# Changes to a minibinder against a bacterial plasmid stabilization system protein

The target is a bacterial plasmid stabilization system protein.

Target sequence: MTPPRHRVIVRTEAEADLGDAAVWYEQKEPGLGRQFLVEIETAIVGAAENPFRYPCLRRKPEVRRVLLKRFPYRVFFIRRSDAIVVFRVLHGARHDREWRGNLPKD

Starting binder: MSERERLREEIEAAMRDLGLGTDYEEILGELNQFDPERRRRERERFLREFDEIKRRLGATLEEVDR

The two are predicted to dock like this:
């Protein structure tokens, strides 16, 4: 028998995030919204099965992130001892600190 | 302070430290350019589809605190 995976808790804000993203993709092309939700499910399953595979961005609380494969979106979760708490689903091109950390390329 | 309230505060602090709270508004701006009735119908559909995903995952939805 495999070890039990972490329980999954989804915050209302994360549900709203992924709903908005799915509508946005569906408006771009029929069927993309559903494909987006399939990747969301895959990401959450992977995080619940082994959250430690994903980079730790912050220790207290322990925040980790899953990158979707086909969509430039990130799934953010908190790992707790027996659960993951999915709290945001955000577009990757707009994440974080770009204004803070960009180095000149040339 | 309850465990639920402590988790909420921890999430808010993490979001602040990681700079996560502002990019959502740009997506909403783009959504507002679409047909409002179609957008509402599709949102309802996708939320129902995600309800099925939550059932498959055994997931719980944390109650909204207003």
């Amino acid at each position: 028998m495999t070890p039990p995976r972490h329980r999954v808790i989804v915050r209302t804000e994360a549900e709203a995030d992924l709903g908005d993203a799915a509508v946005w993709y569906e408006q771009k092309e029929p069927g993309l919204g559903r494909q987006f939700l399939v990747e969301i499910e895959t990401a959450i399953v992977g995080a619940a099965e082994n959250p430690f595979r994903y980079p730790c961005l912050r220790r207290k609380p322990e925040v980790r992130r899953v990158l979707l494969k086909r969509f430039p979106y990130r799934v953010f979760f908190i790992r707790r001892s027996d659960a993951i708490v999915v709290f945001r689903v955000l577009h990757g091109a707009r994440h974080d600190r770009e204004w803070r950390g960009n180095l000149p390329k040339d | 302070m309850s465990e639920r309230e402590r988790l909420r505060e921890e999430i808010e602090a993490a979001m602040r430290d990681l700079g996560l709270g502002t990019d959502y508004e740009e997506i909403l701006g783009e959504l507002n350019q679409f047909d409002p009735e179609r957008r509402r119908r599709e949102r309802e559909r996708f939320l129902r589809e995600f309800d099925e995903i939550k059932r498959r995952l055994g997931a719980t939805l944390e109650e909204v605190d207003r």

All structures and binding changes described here are computed predictions, not measurements.

## Mutant 1

Per the model, L18F+R43Q+F46S+F50M probably impairs recognition of the target severely. The mutant cannot be placed reliably, so only the old contacts are known. Binder F46 covers target A22, V23 and L37, binder F50 meets target V10, E15 and L18, binder L18 touches target L57, and binder R43 pairs with target D20. Losing aromatic surface and a salt bridge together could explain the result. The starting binder remains the parent sequence.

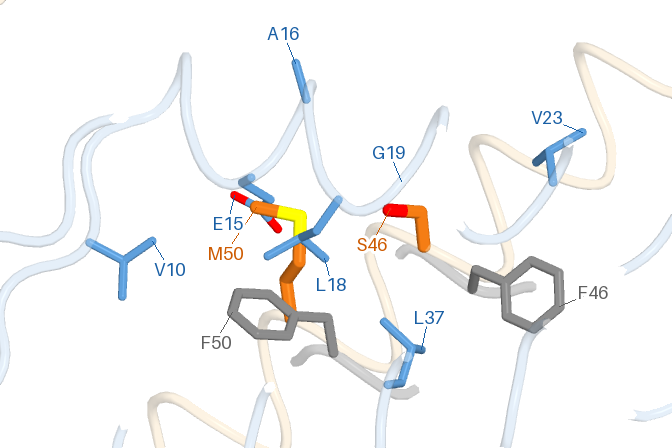
F50M and F46S laid onto the parent's pose near target V10, L18, V23 and L37, with old side chains gray, new ones orange and target residues blue. In every panel, a dashed line is a polar contact in that particular model; only those that persist from model to model count as bonds in the text.

## Mutant 2

Y24A+E25Q likely makes the binder tighter than the parent sequence, by prediction. Binder Y24 gives up contacts with target D17 and D20, and the alanine rests against target H91 in a shifted pose. Binder E25 has no steady partner, whereas glutamine hydrogen-bonds to the backbone of target V89 and touches L90 and H91. A neutral amide can donate the hydrogen bond that a carboxylate cannot, though either change may drive the gain. Both are carried forward.

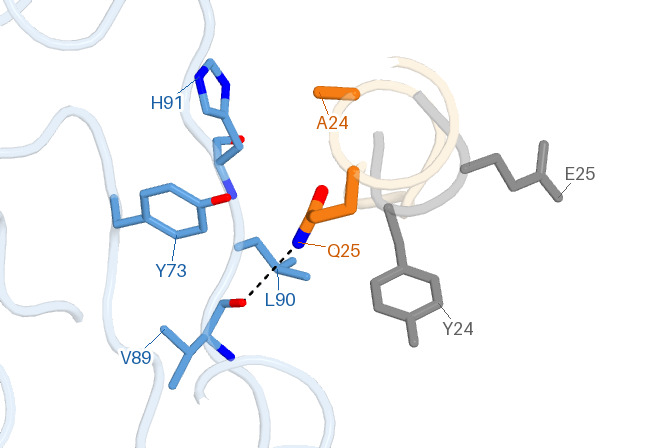
Y24A and E25Q near target Y73, V89, L90 and H91, with the old binder laid onto the new pose.

## Mutant 3

The A24G+Q33H+E42M+I53V variant is predicted to bind less strongly. Glycine keeps little of the alanine's contact with target H91, histidine loses the backbone hydrogen bond to target Q27, and valine no longer reaches target L37. Methionine removes a like-charge pairing with target E26, but any relief seems outweighed by the losses. The parent sequence stays.

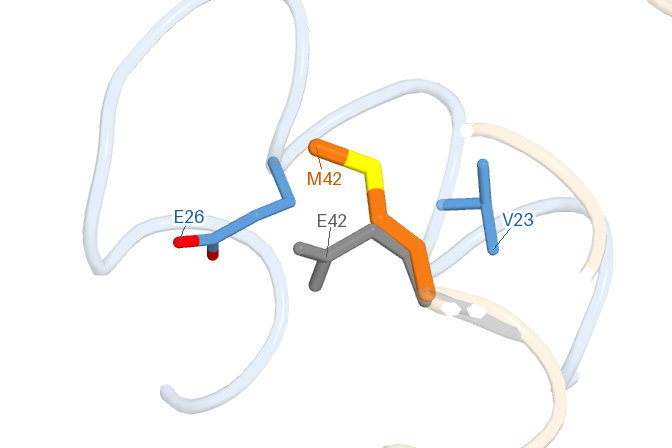
E42M beside target V23 and E26.

## Mutant 4

Bottom line on L47A+A59I+T60E+E62F: improved predicted binding. The pose shifts again. Binder positions 59, 60 and 62, largely disengaged in the parent sequence, now lie along a target strand. Isoleucine meets target V8 and V10, glutamate forms a salt bridge with target R7, and phenylalanine lies against target R11. The backbones of binder E60 and F62 hydrogen-bond to target V8, V10 and T12, restoring a strand pairing seen in the starting binder.

This pairing, supported by complementary side chains, plausibly outweighs the contact with target E15 that L47A gives up. All four changes enter the parent sequence.

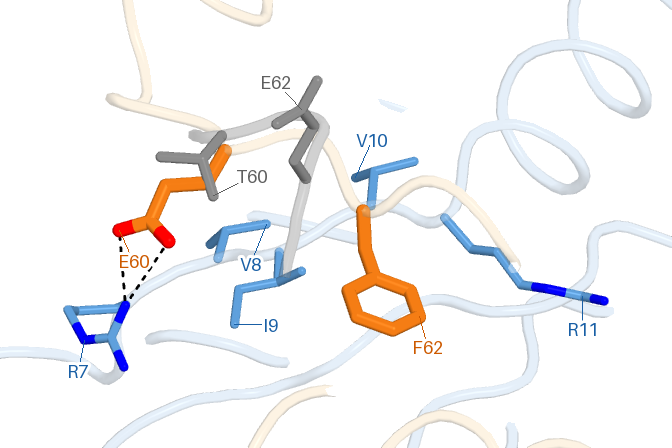
T60E and E62F alongside target R7, V8, I9, V10 and R11.

## Mutant 5

Per the model, R39Y+K54R probably impairs recognition of the target. Binder R39 only grazes target V23, while tyrosine rests against it and hydrogen-bonds to target D20. Arginine at 54 drops the lysine's salt bridge with target E15, and binder F34 leaves target W24 and Q27. The tyrosine's new contacts apparently do not compensate, and neither change is kept.

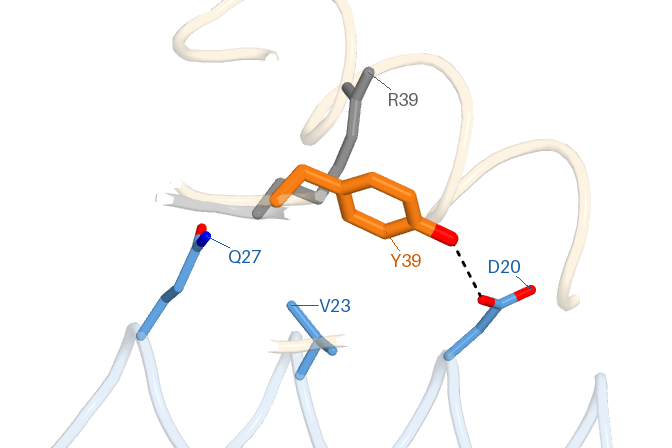
R39Y near target D20, V23 and Q27.

## Mutant 6

T22E+K54R is expected to make the binder neither tighter nor looser than the parent sequence. Binder position 22 goes from no steady contact to merely brushing target R88. Position 54 again loses target E15, but binder R43 picks up that salt bridge, which may cushion the loss. The parent sequence is retained.

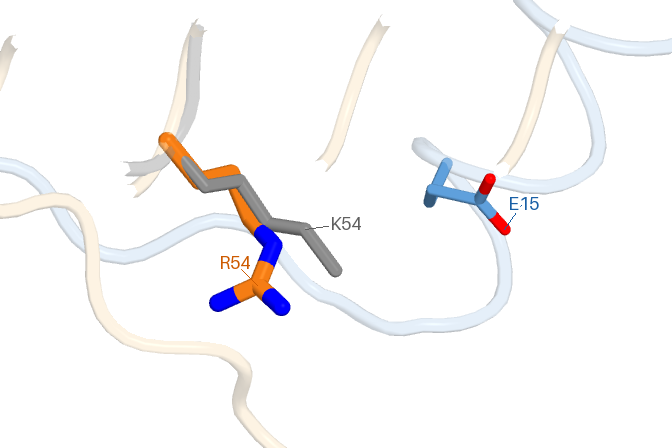
K54R and target E15.

## Mutant 7

The T22E+R39Y variant probably binds less strongly, as modelled. The glutamate finds no partner, and the tyrosine again hydrogen-bonds to target D20, while binder E30 and R38 lose polar bonds to target K28 and Q27. Since T22E and K54R are tolerated together, R39Y is the likely liability here and in mutant 5, although its own contacts do not show why. The pair is dropped.

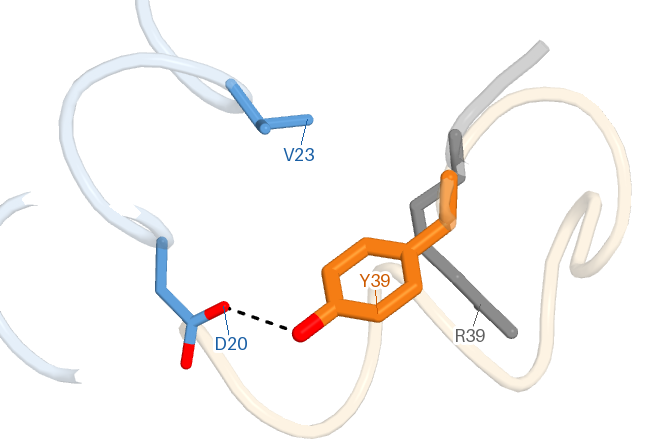
R39Y beside target D20 and V23.

## Mutant 8

Bottom line on L20N+T22I+L57Y+L61R: much poorer predicted binding. Binder L20 occupies a hydrophobic patch of target F76, F87 and L90, which polar asparagine abandons. Tyrosine at 57 trades target I44 for E41, arginine at 61 loosens the contact with target V10, and isoleucine at 22 only skims target H91. Giving up leucine contacts at several nonpolar sites is a plausible cause. None of the changes is kept.

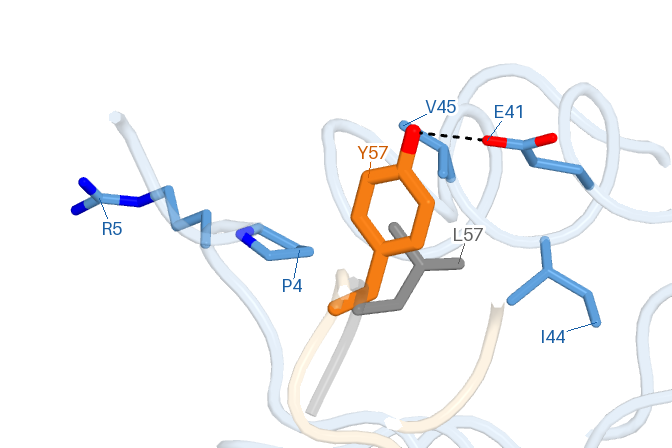
L57Y among target P4, R5, E41, I44 and V45.

## Mutant 9

Per the model, L20R+E26M probably weakens recognition of the target. Arginine leaves the same hydrophobic patch, loses the backbone hydrogen bond to target R88 and only grazes target R100. Binder position 26 loses faint contacts with target H91 and R94. A charge at position 20, poorly suited to that patch, looks the likelier cause. The parent sequence stands.

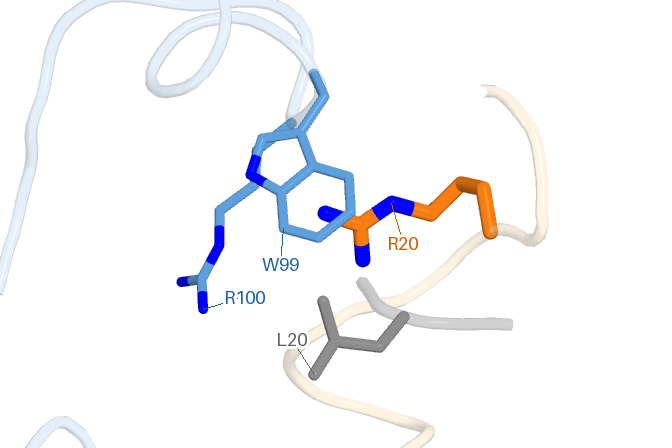
L20R near target W99 and R100, with the old binder laid onto the new pose.

## Mutant 10

E3K+L18W+R43I+F50Y likely makes the binder far looser than the parent sequence, and the model finds no dependable arrangement for the complex. The changes remove the acid paired with target R80 and the base paired with target D20. They also enlarge the side chains facing target L57 and V63 (binder 18) and target E15 and L18 (binder 50). Lost charge pairing and crowding may both contribute. The mutant is set aside.

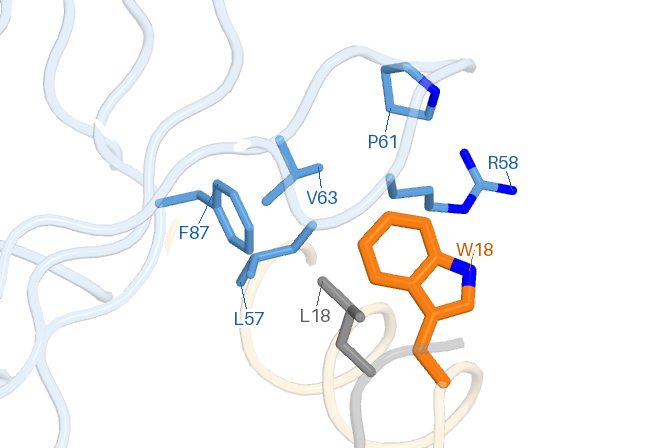
L18W laid onto the parent's pose among target L57, R58, P61, V63 and F87.

## Mutant 11

The D23E+F34E+G58K+F62E variant is predicted to bind far less strongly. Glutamate at 62 loses both the contact with target R11 and the backbone bonds to target V10 and T12. Glutamate at 34 keeps target Q27 but not W24, and binder positions 23 and 58 contribute little before or after. Both phenylalanines probably supply flat nonpolar surface that an acid cannot replace. The parent sequence is unchanged.

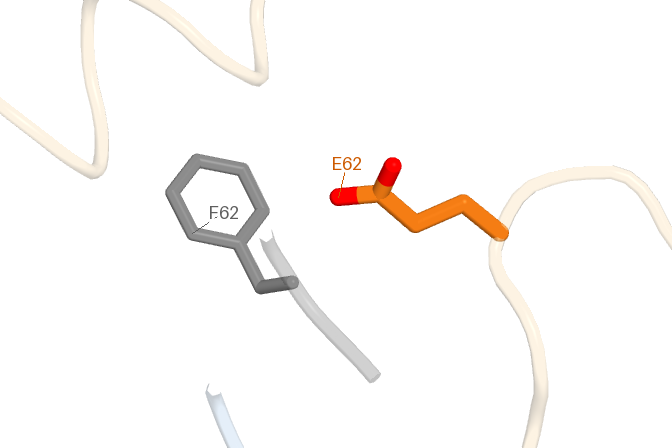
F62E, with the old binder laid onto the new pose and no target residue close enough to be drawn.

## Mutant 12

Bottom line on I11Q+R38W: poorer computed binding. Glutamine still touches target F87 but loses R11, and binder L20 slips off target F87. Tryptophan spreads over target V23, E26 and Q27 but forfeits the arginine's hydrogen bond to Q27. Either a polar group at a nonpolar site or the missing bond could be responsible. Neither change is kept.

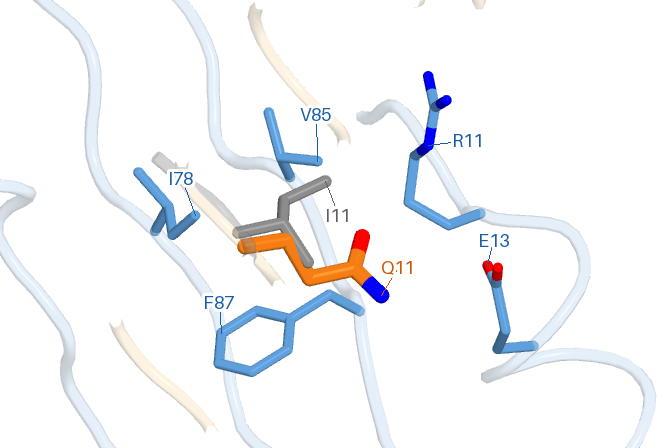
I11Q among target R11, E13, I78, V85 and F87.

## Mutant 13

Per the model, Q25E+R39F+K54R+I59A probably impairs recognition of the target greatly. Returning binder 25 to glutamate loses target V89 and L90, and returning 59 to alanine loses target V10. Phenylalanine at 39 rests on target V23, while arginine at 54 again misses target E15. The reversions undo contacts gained in mutants 2 and 4, which suggests that these matter, though another aromatic at 39 clouds the reading. The parent sequence stays.

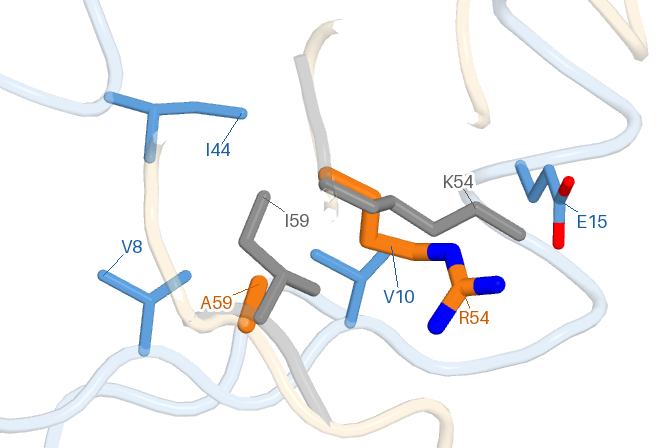
I59A and K54R with target V8, V10, E15 and I44.

## Mutant 14

E10A+T22S is predicted to make the binder looser than the parent sequence. Alanine keeps the contact with target P61 but cannot form the salt bridge with target R80. Serine only brushes target R88, from a position that had no steady partner. The missing salt bridge is the simpler explanation, though more distant contacts with target W24 also fade. The pair is not carried forward.

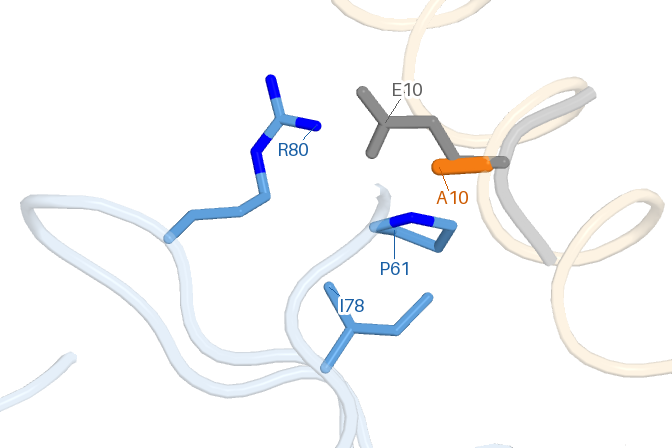
E10A near target P61, I78 and R80.

## Mutant 15

The R39D+R43E+F46N+F50Y variant is expected to bind much less strongly, and no trustworthy complex emerges. Acids replace arginines near target D20 and V23, probably turning attraction to D20 into repulsion. Asparagine removes the ring covering target A22, V23 and L37, and tyrosine adds a hydroxyl near target L18. As in mutants 1 and 10, binder positions 43 and 50 change together, so their effects cannot be separated. Nothing is kept.

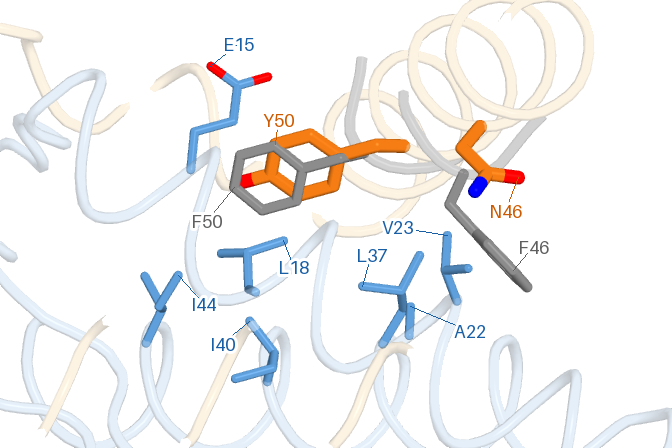
F50Y and F46N laid onto the parent's pose near target E15, L18, A22, V23 and L37.

## Mutant 16

Bottom line on L20F+Q25F+I27Y+E60W: far poorer predicted binding. Phenylalanine at 20 stays on the hydrophobic patch but loses the backbone bond to target R88, and phenylalanine at 25 loses the bond to target V89. Tyrosine at 27 leaves target D20, A21 and W24. Tryptophan at 60 keeps the strand pairing without the salt bridge to target R7. Aromatic bulk seems a poor substitute for these specific fits, and the parent sequence stands.

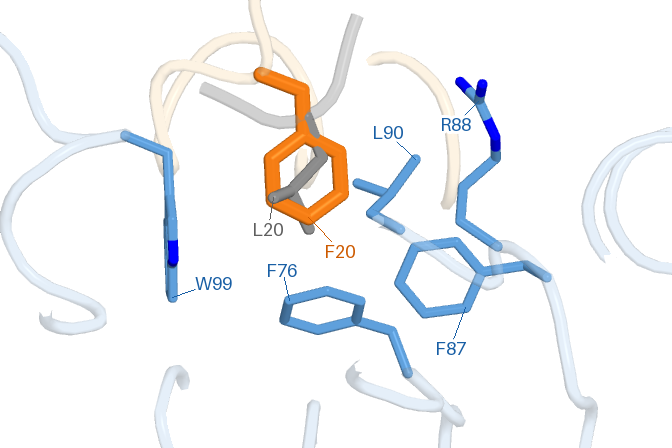
L20F among target F76, F87, R88, L90 and W99.

## Mutant 17

Per the model, L18Y+E26F probably impairs recognition of the target. Tyrosine keeps target L57 and V63, adds R58, F76 and F87, and hydrogen-bonds to the backbone of L57. However, binder I11 loses target F87 and binder L20 loses target F76, so the ring may displace its neighbours. Phenylalanine at 26 has no steady partner, unlike the glutamate that grazes target H91 and R94, and may share the cost. Neither change is kept.

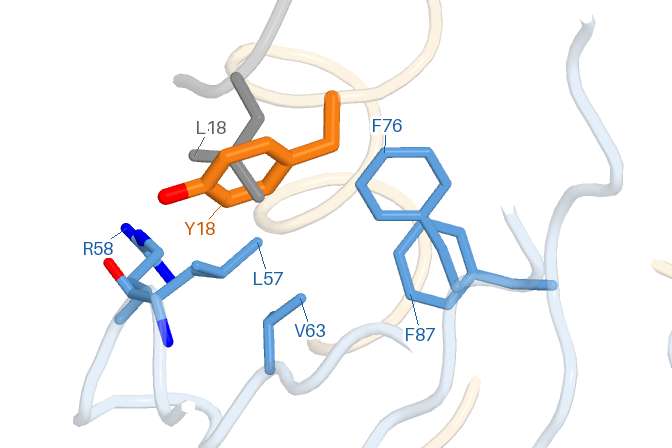
L18Y among target L57, R58, V63, F76 and F87.

## What the predictions favor

The best design is mutant 4, which carries Y24A+E25Q+L47A+A59I+T60E+E62F. It has a confidently modelled interface and is predicted to bind far better than the starting binder.

Final binder: MSERERLREEIEAAMRDLGLGTDAQEILGELNQFDPERRRRERERFAREFDEIKRRLGIELFEVDR

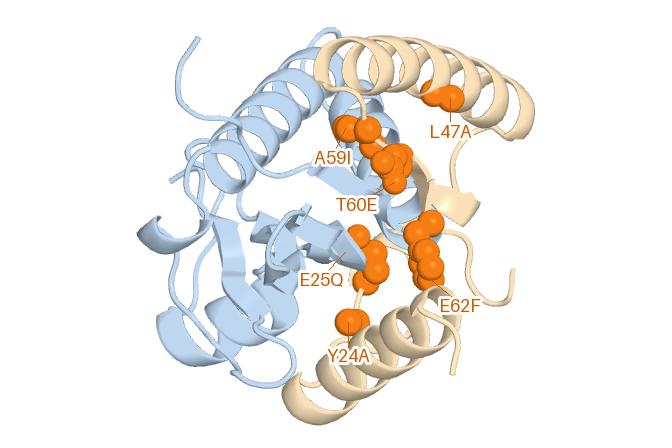
The whole final complex, with the target pale blue, the binder pale orange and side chains that differ from the start as orange spheres.

Because the changes come in groups, preferences at single positions are inferences. The predictions favor a binder strand paired with target V8 to T12, with isoleucine at 59, an acid at 60 facing target R7, and phenylalanine at 62 against target R11. On the target surface formed by L57, V63, F76, F87 and L90, they favor aliphatic side chains at binder 11, 18 and 20, followed by a small residue at 24 and a hydrogen-bond donor such as glutamine at 25.

Along the target's helices, the favored design keeps binder I27 and F34 against target W24, and binder F46 and F50 over target L18, A22, V23 and L37. Binder E10 and R43 supply opposite charges to target R80 and D20, whereas the salt bridge from binder K54 appears replaceable.

The predictions disfavor polar side chains at the nonpolar sites, larger rings in place of binder L18 or L20, and aromatics at binder 39. Extra contacts at one position count for little if established ones nearby are lost.